Reading a nanobody interface on a cupin protein, change by change

The target, a cupin domain-containing protein from Mucilaginibacter (possibly one domain of it), has this sequence: MIIKKILAELGTTDRPLSKIIKTGDSFKTMAIGLKKGVTWRDHKAIMPTKLMVMEGRVTYVQGEKKVELDKFDDLDIPVNIVHSLQAAENSICILIQG

The binder, a nanobody of 117 residues, starts as: DVQLVESGGGVVQPGGSLRLSCVASGYDVSSENQGWYRQAPGKEREKVAHISSSGSTYYADSAKGRFTISRDESKNTVYLQMNSLRPEDTAAYYCRAILSSRSKQYWGQGTLVTVSS

Computed backbone of the complex, before any changes:
């Protein structure tokens, strides 16, 4: 079970954990695990992306903009805009891309 | 621009009810995330209720069965119906919106709820 695997590994790394849940020709769904204090460093989404927080708390950072997201919040991430995620707590997120 | 204005707070006896209103301007409440948070003196702010962009609702354990979040698109307003109020519900209550189109969150100024024992 993908979420259980992320939870089991979360304490063993300082890097973001990701696993593909499902992928098709034009979409991808991923689970993301971030240990408290971990930053998923600056990157760009190449497809429209919905970020959903399932557990914990993350800060979405886009330049000087910061959006705090806690359990059950969601945010649409724009294409080609540089952003990062900072985990304020141990967090599990779902990304839906496409 | 975007503003959130809360109202409906006040003093109520234990077991009573209040409905908080959050009137939004500058965006459409039907398409974004909104939530209600509260903060009692000396305590951390906590989320009590959330309504997602798709209309799904979620509640803190302390609020389940007693509080209901809803929105009225024609009035561009988000509500928190609070029933069976208890002294521990005494706090400042804040409305929050997350706007994906702006990659930004917005807060109201708060409305005070006091449940007198």
């Amino acid at each position: 079970m993908i979420i259980k695997k992320i939870l089991a590994e979360l304490g063993t790394t300082d890097r973001p954990l990701s696993k593909i849940i499902k992928t098709g020709d034009s979409f991808k769904t991923m689970a993301i695990g971030l240990k408290k204090g971990v930053t998923w460093r600056d990157h760009k989404a190449i497809m429209p992306t919905k970020l959903m927080v399932m557990e914990g708390r993350v800060t979405y950072v886009q330049g000087e903009k910061k959006v705090e997201l806690d359990k059950f919040d969601d945010l649409d991430i724009p294409v080609n805009i540089v952003h990062s995620l900072q985990a304020a707590e141990n967090s599990i997120c779902i990304l839906i891309q496409g | 621009d975007v503003q959130l204005v809360e109202s409906g707070g006040g003093v109520v006896q234990p077991g009573g009810s209040l409905r908080l209103s959050c009137v939004a301007s500058g965006y459409d409440v039907s398409s974004e995330n909104q939530g209600w948070y509260r903060q009692a003196p000396g305590k951390e702010r906590e989320k009590v209720a959330h309504i997602s962009s798709s209309g799904s609702t979620y509640y803190a354990d302390s609020a389940k069965g007693r509080f209901t979040i809803s929105r009225d698109e024609s009035k561009n307003t988000v509500y928190l119906q609070m029933n069976s109020l208890r002294p521990e519900d005494t706090a400042a209550y804040y409305c929050r919106a997350i706007l994906s189109s702006r990659s930004k969150q917005y807060w109201g100024q708060g409305t005070l709820v006091t449940v007198s024992s």

The site consists mostly of strands, covering target Lys50, Tyr60, Gln62 and Lys65 through Asp76. It mixes acids, notably Asp70, Asp73, Asp74 and Asp76, with lysines and the nonpolar surfaces of Val67, Leu69 and Phe72. The nanobody meets it with its three binding loops, CDR1 to CDR3, and two framework residues. Numbering runs sequentially along each chain, not by an antibody scheme.

All structures here are computed, and every outcome comes from scoring their interfaces rather than from measurement. Each variant is built on the best design so far and compared with it.

What does Ser52Asn do in the binder's CDR2? It is predicted to bind better and is kept. Both serine and asparagine only graze target Asp74, so local contacts do not explain the gain. Elsewhere, binder Tyr37 begins to pack against target Asp70.

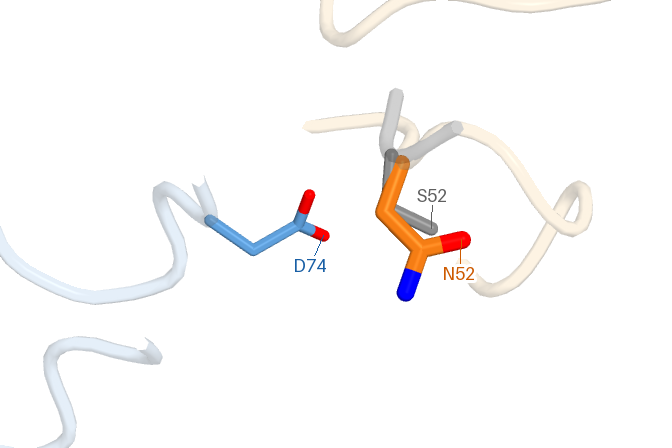
Ser52Asn beside target Asp74, with the old side chain gray, the new one orange and target residues blue. These views use one predicted model apiece and draw its polar contacts as dashes; the text counts only contacts that most of the models share.

How does Asn33Asp+Asn52Asp fare, across CDR1 and CDR2? It is far inferior by the score, and no reliable binding arrangement emerges. Binder Asn33 had hydrogen-bonded to both the backbone and side chain of target Asp74. Two new negative charges beside that acid probably repel it, though their separate effects are unknown.

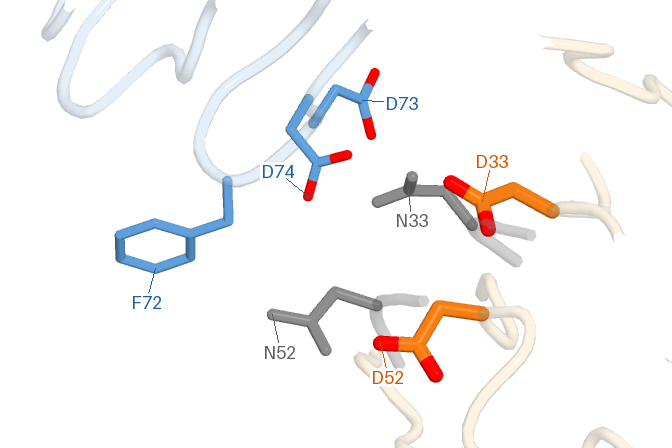
Asn33Asp+Asn52Asp with target Phe72, Asp73 and Asp74.

What about Ile98Lys in CDR3? Predicted binding is worse. Isoleucine rests against target Leu69 and Asp73, whereas lysine lies on Val67 and Glu68, and the nanobody shifts. Some new contacts form, but binder Tyr37 loses target Asp70 and binder Lys47 loses its salt bridge to Asp73. A positive charge near acids is apparently no substitute for a snug nonpolar fit.

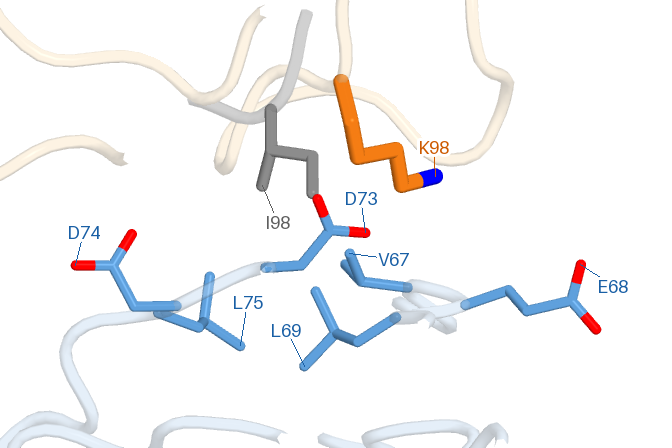
Ile98Lys with target Val67, Glu68, Leu69 and Asp73.

Where does His50Tyr, in CDR2, leave the design? It is inferior by the score. Histidine packs on target Phe72 and Asp73 and hydrogen-bonds to the Phe72 backbone. The longer tyrosine gives up Phe72 and bonds to Asp74, while binder Asn33 loses its bond to that side chain. Tyrosine seems to take over a partner that was already served.

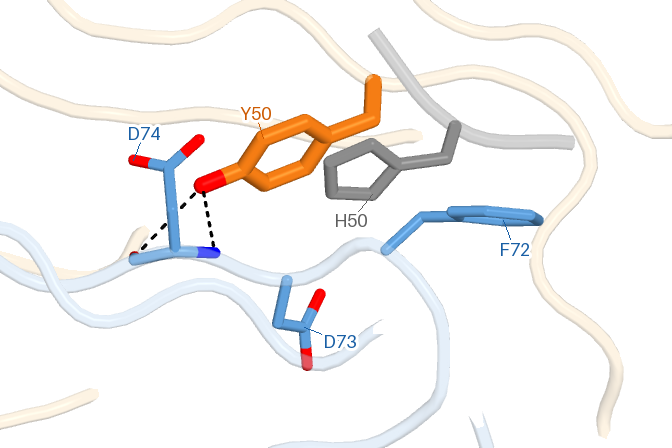
His50Tyr with target Phe72, Asp73 and Asp74.

What happens with Ser100Leu in CDR3? The variant is predicted to bind far worse, and the model cannot place it with confidence. Serine had nestled against target Asp76 and hydrogen-bonded to its backbone. Leucine has no hydroxyl and probably needs more room than this spot offers.

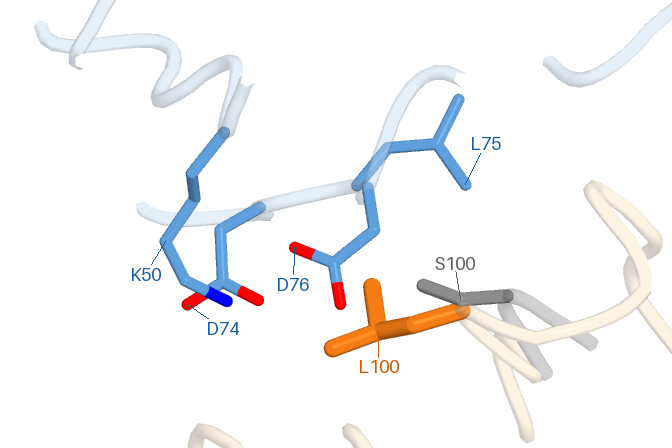
Ser100Leu with target Lys50, Asp74, Leu75 and Asp76.

How does Ile98Tyr compare, in the same loop? By the score it is far inferior, with no dependable docking. The space isoleucine fills against target Leu69 and Asp73 may not take an aromatic ring. Together with the lysine result, this suggests a need for a compact aliphatic side chain.

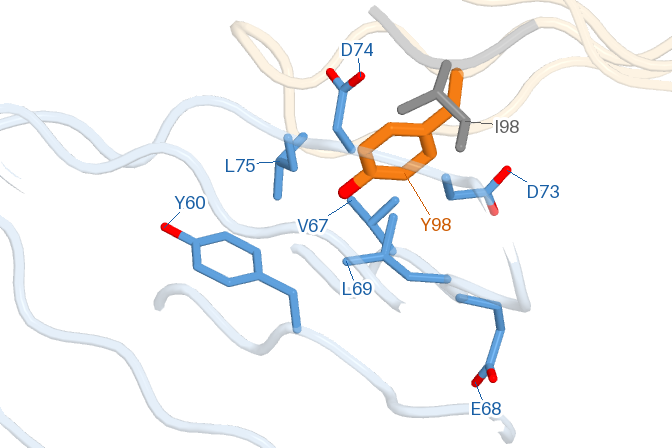
Ile98Tyr, laid onto the earlier design's pose, with target Val67, Leu69, Asp73 and Leu75.

And Ser100His? Predicted binding is far worse, and the placement is uncertain. Histidine can form hydrogen bonds, yet it does not stand in for serine at target Asp76. Since polar and nonpolar replacements both fare badly, size is the likelier obstacle.

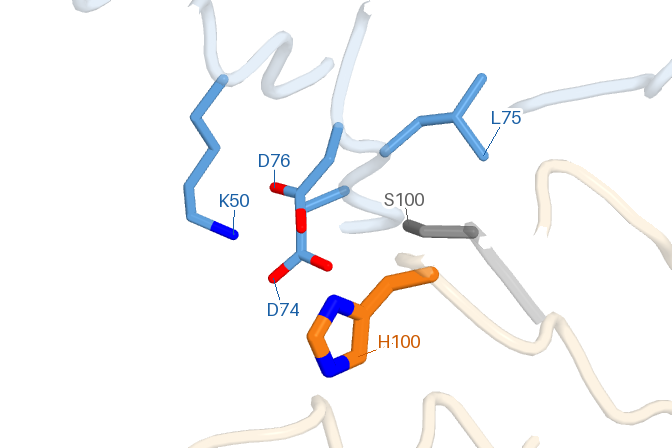
Ser100His with target Lys50, Asp74, Leu75 and Asp76.

What follows from Asn33Gln in CDR1? This variant is superior by the score and is carried forward. Glutamine keeps the packing and both hydrogen bonds to target Asp74, and binder Gln105 gains packing on target Val67. The extra carbon may let the same neutral amide reach more comfortably, although the unchanged local contacts cannot confirm that.

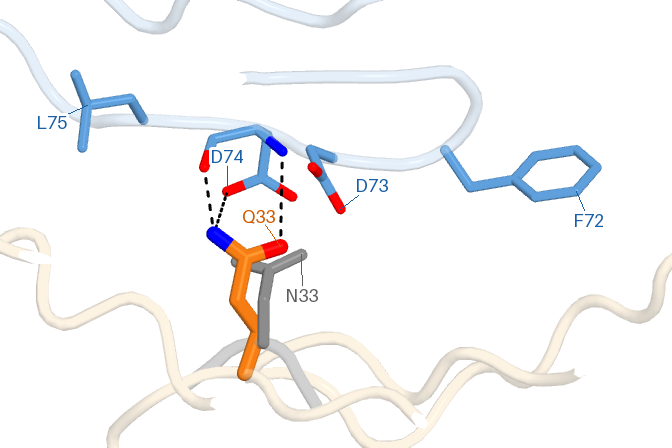
Asn33Gln with target Phe72, Asp73, Asp74 and Leu75.

How does His50Leu+Ser103Asn perform, spanning CDR2 and CDR3? It is predicted to bind worse. Leucine still touches target Phe72 but loses histidine's contact with Asp73 and both its hydrogen bonds. Asparagine trades serine's bond to target Gln62 for packing on Tyr60 and a bond to the Asp76 backbone. The polar contacts lost at binder position 50 are a plausible cost, but neither change is tested alone.

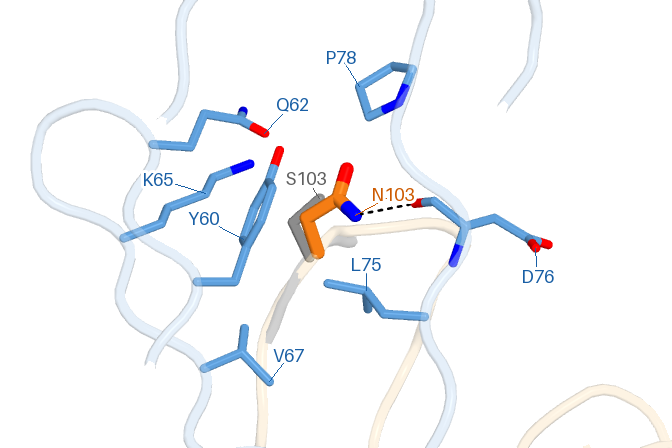
Ser103Asn, one of the two changes, with target Tyr60, Gln62 and Asp76.

What does Arg96Tyr do at the base of CDR3? It comes out far inferior by the score. Arginine forms a salt bridge with target Asp73 and a hydrogen bond to the Glu68 backbone, while tyrosine manages only a hydrogen bond to Asp73. Binder Lys47 also loses its bridge to target Asp70. These clustered acids appear to need a positive partner here.

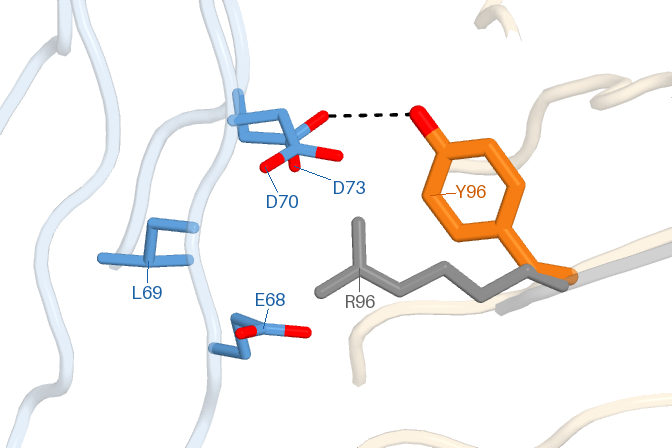
Arg96Tyr with target Glu68, Asp70 and Asp73.

What comes of Gln33Tyr+Tyr58Leu, in CDR1 and CDR2? The pair is predicted to bind far worse and yields no trustworthy complex. It replaces both the amide that holds target Asp74 and the ring that lies on target Phe72. Crowding near Asp74 is one possibility, but either change could be responsible.

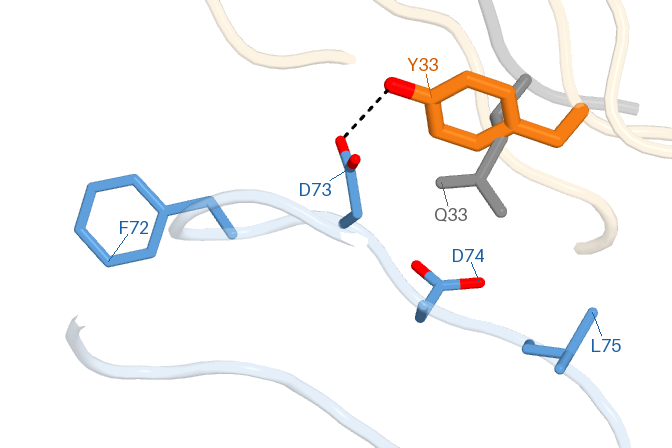
Gln33Tyr, one of the two changes, with target Phe72, Asp73, Asp74 and Leu75.

How does Tyr58Trp rank? It is inferior by the score. Tryptophan lies on target Phe72 just as tyrosine does, but binder Tyr37 stops packing on target Asp70, and binder His50 on Asp73. The larger ring may hold neighboring residues slightly away from the target.

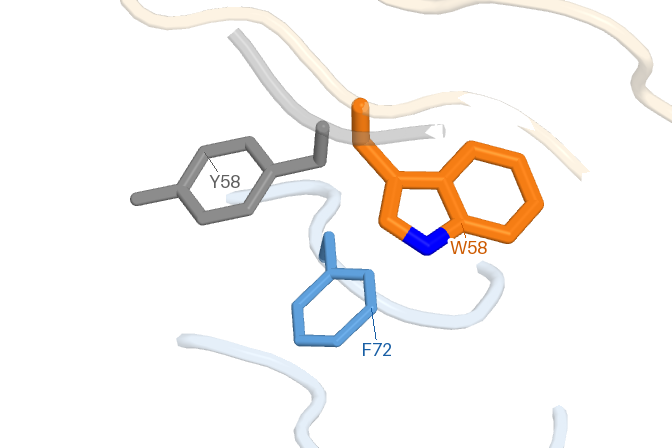
Tyr58Trp with target Phe72.

What about Asp28Ser+Tyr58Pro, in CDR1 and CDR2? The pair is predicted to bind better and becomes the best design so far. Binder position 28 has no lasting target contact either way, and proline preserves the packing on target Phe72. Binder Ser53 gains hydrogen bonds to target Lys50 and Asp74. A compact proline may let CDR2 settle closer, or shedding a negative charge may help near an acidic site; the two cannot be separated.

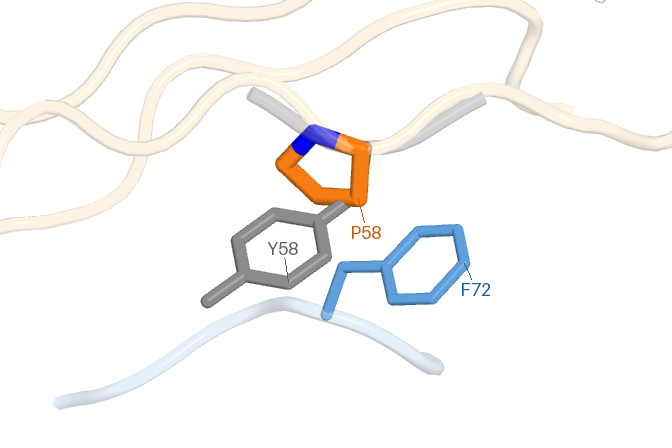
Tyr58Pro, one of the two changes, with target Phe72.

How does Gln33Ser+Ser100Ile turn out? It is far inferior by the score and has no convincing placement. Serine may be too short to reproduce glutamine's bonds to target Asp74, while isoleucine adds bulk by target Asp76. That fits the earlier results at binder position 100, without proving which change matters more.

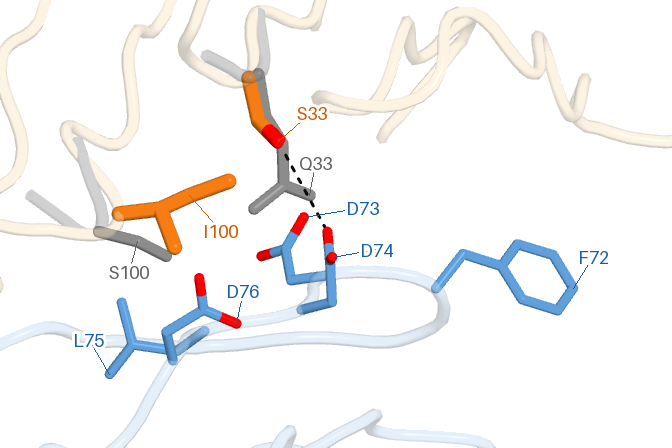
Gln33Ser+Ser100Ile with target Phe72 through Asp76.

What is the effect of Tyr59Ile+Arg96Lys, in CDR2 and CDR3? Binding is predicted to be worse. Binder Tyr59 had only brushed target Phe72, and isoleucine makes no persistent contact. Arg96 now bridges both target Asp70 and Asp73; lysine keeps the Glu68 backbone bond but neither bridge. Binder Lys47 also loses its bridge to Asp70. Arginine's broad, forked tip may matter beyond its charge, though the second change clouds that inference.

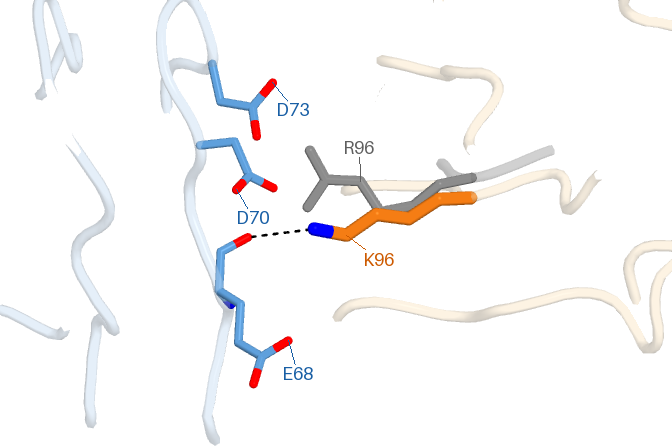
Arg96Lys, one of the two changes, with target Glu68, Asp70 and Asp73.

Where does Ser53Tyr+Tyr59Gly land, with both changes in CDR2? The variant is predicted to bind far worse. Serine's hydrogen bonds to target Lys50 and Asp74 give way to a glancing touch from tyrosine, and binder Gln33 loses its bond to the Asp74 side chain. Glycine stays marginal at target Phe72. The ring may disrupt a tight polar network, and glycine may also loosen the backbone.

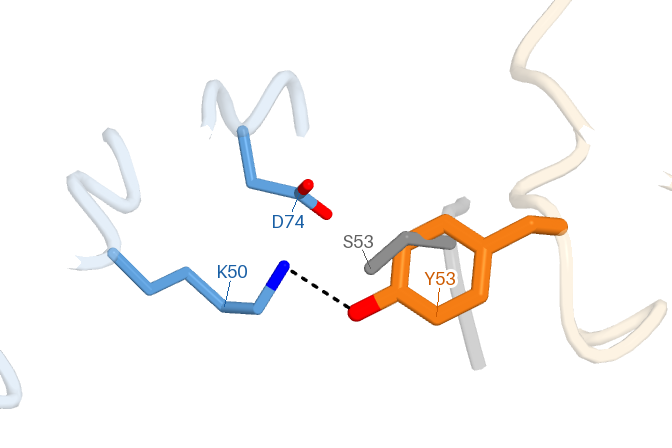
Ser53Tyr, one of the two changes, with target Lys50 and Asp74.

What does Ser53Asp do? It is inferior by the score. Aspartate might be expected to pair with target Lys50, but it holds no steady contact, probably because target Asp74 repels it. Serine's small hydroxyl can both donate and accept hydrogen bonds, which suits a spot between opposite charges.

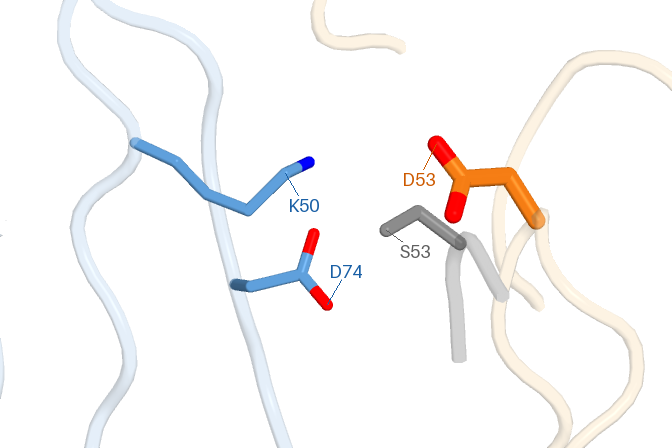
Ser53Asp with target Lys50 and Asp74.

And Arg102Ala in CDR3? The prediction is for worse binding. The hydrogen bond to target Lys65 survives because it uses the binder's backbone, yet binder Ser53 loses its bonds to target Lys50 and Asp74. Local contacts do not explain this; arginine may contribute through overall charge or loop shape.

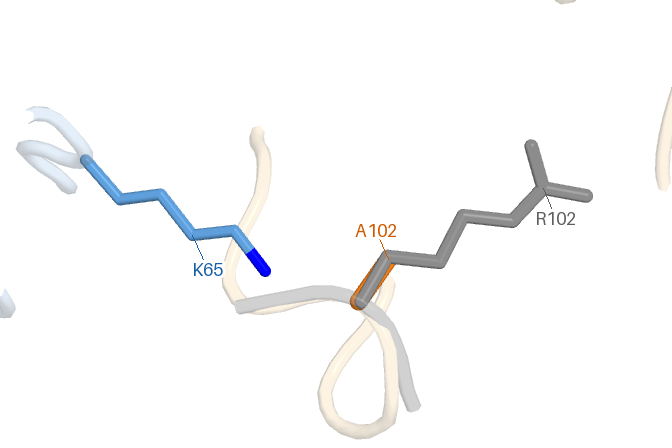
Arg102Ala with target Lys65.

How does Glu32Gln+Ser103Val fare, in CDR1 and CDR3? It is superior by the score and is kept. Binder position 32 makes no stable contact before or after. Valine exchanges serine's bond to target Gln62 for packing on Tyr60, Lys65, Lys66 and Val67, while binder residues 100, 102 and 105 each lose a contact. Covering that ring and the nearby hydrocarbon surfaces may outweigh the losses, though removing a negative charge could also contribute.

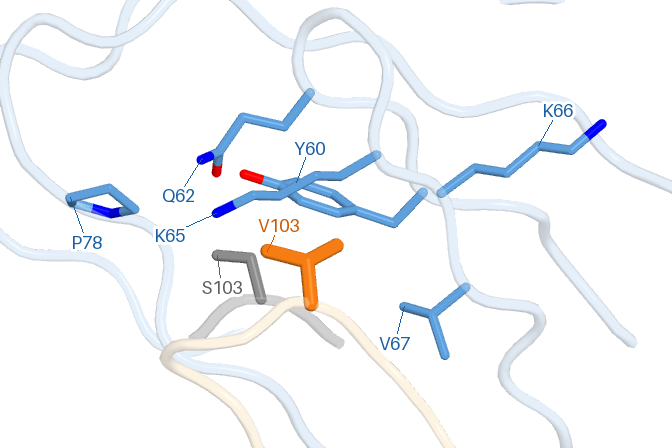
Ser103Val, one of the two changes, with target Tyr60, Gln62, Lys65, Lys66 and Val67.

That variant is the best overall. It carries Asp28Ser+Glu32Gln+Asn33Gln+Ser52Asn+Tyr58Pro+Ser103Val, has a confidently modelled interface, and is predicted to bind far better than the start.

Its sequence is: DVQLVESGGGVVQPGGSLRLSCVASGYSVSSQQQGWYRQAPGKEREKVAHINSSGSTPYADSAKGRFTISRDESKNTVYLQMNSLRPEDTAAYYCRAILSSRVKQYWGQGTLVTVSS

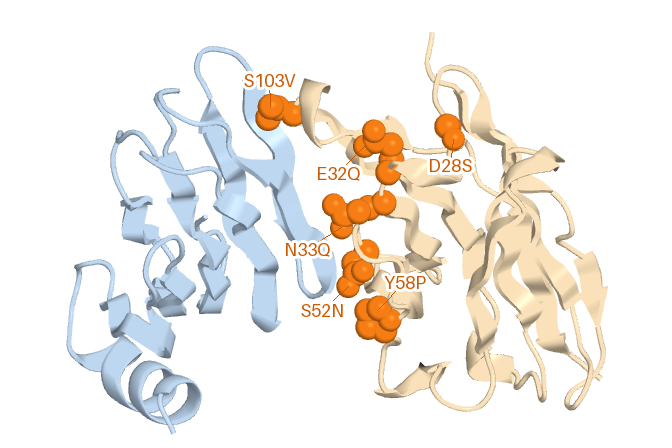
The whole final complex, with the target pale blue, the binder pale orange and the side chains that differ from the start as orange spheres.

For this target, the predictions favor positive and polar partners along the acidic stretch. Binder Arg96 and Lys47 bridge target Asp70 and Asp73, supported by Tyr37 at Asp70 and His50 at Phe72 and Asp73. Target Asp74 is best served by a neutral amide at binder position 33, preferably glutamine, and a small hydroxyl at 53 that also reaches target Lys50. Binder position 100 favors a small serine against the backbone of target Asp76, and Arg102 is worth retaining.

Nonpolar contacts are favored when compact: binder Ile98 against target Asp73, Pro58 on Phe72, and Val103 on the patch around Tyr60 and Val67, although the proline and valine each arrive with another change. The predictions argue against adding acids near target Asp74, placing bulky side chains at binder positions 53, 98 or 100, putting tryptophan at 58, and replacing His50 or Arg96.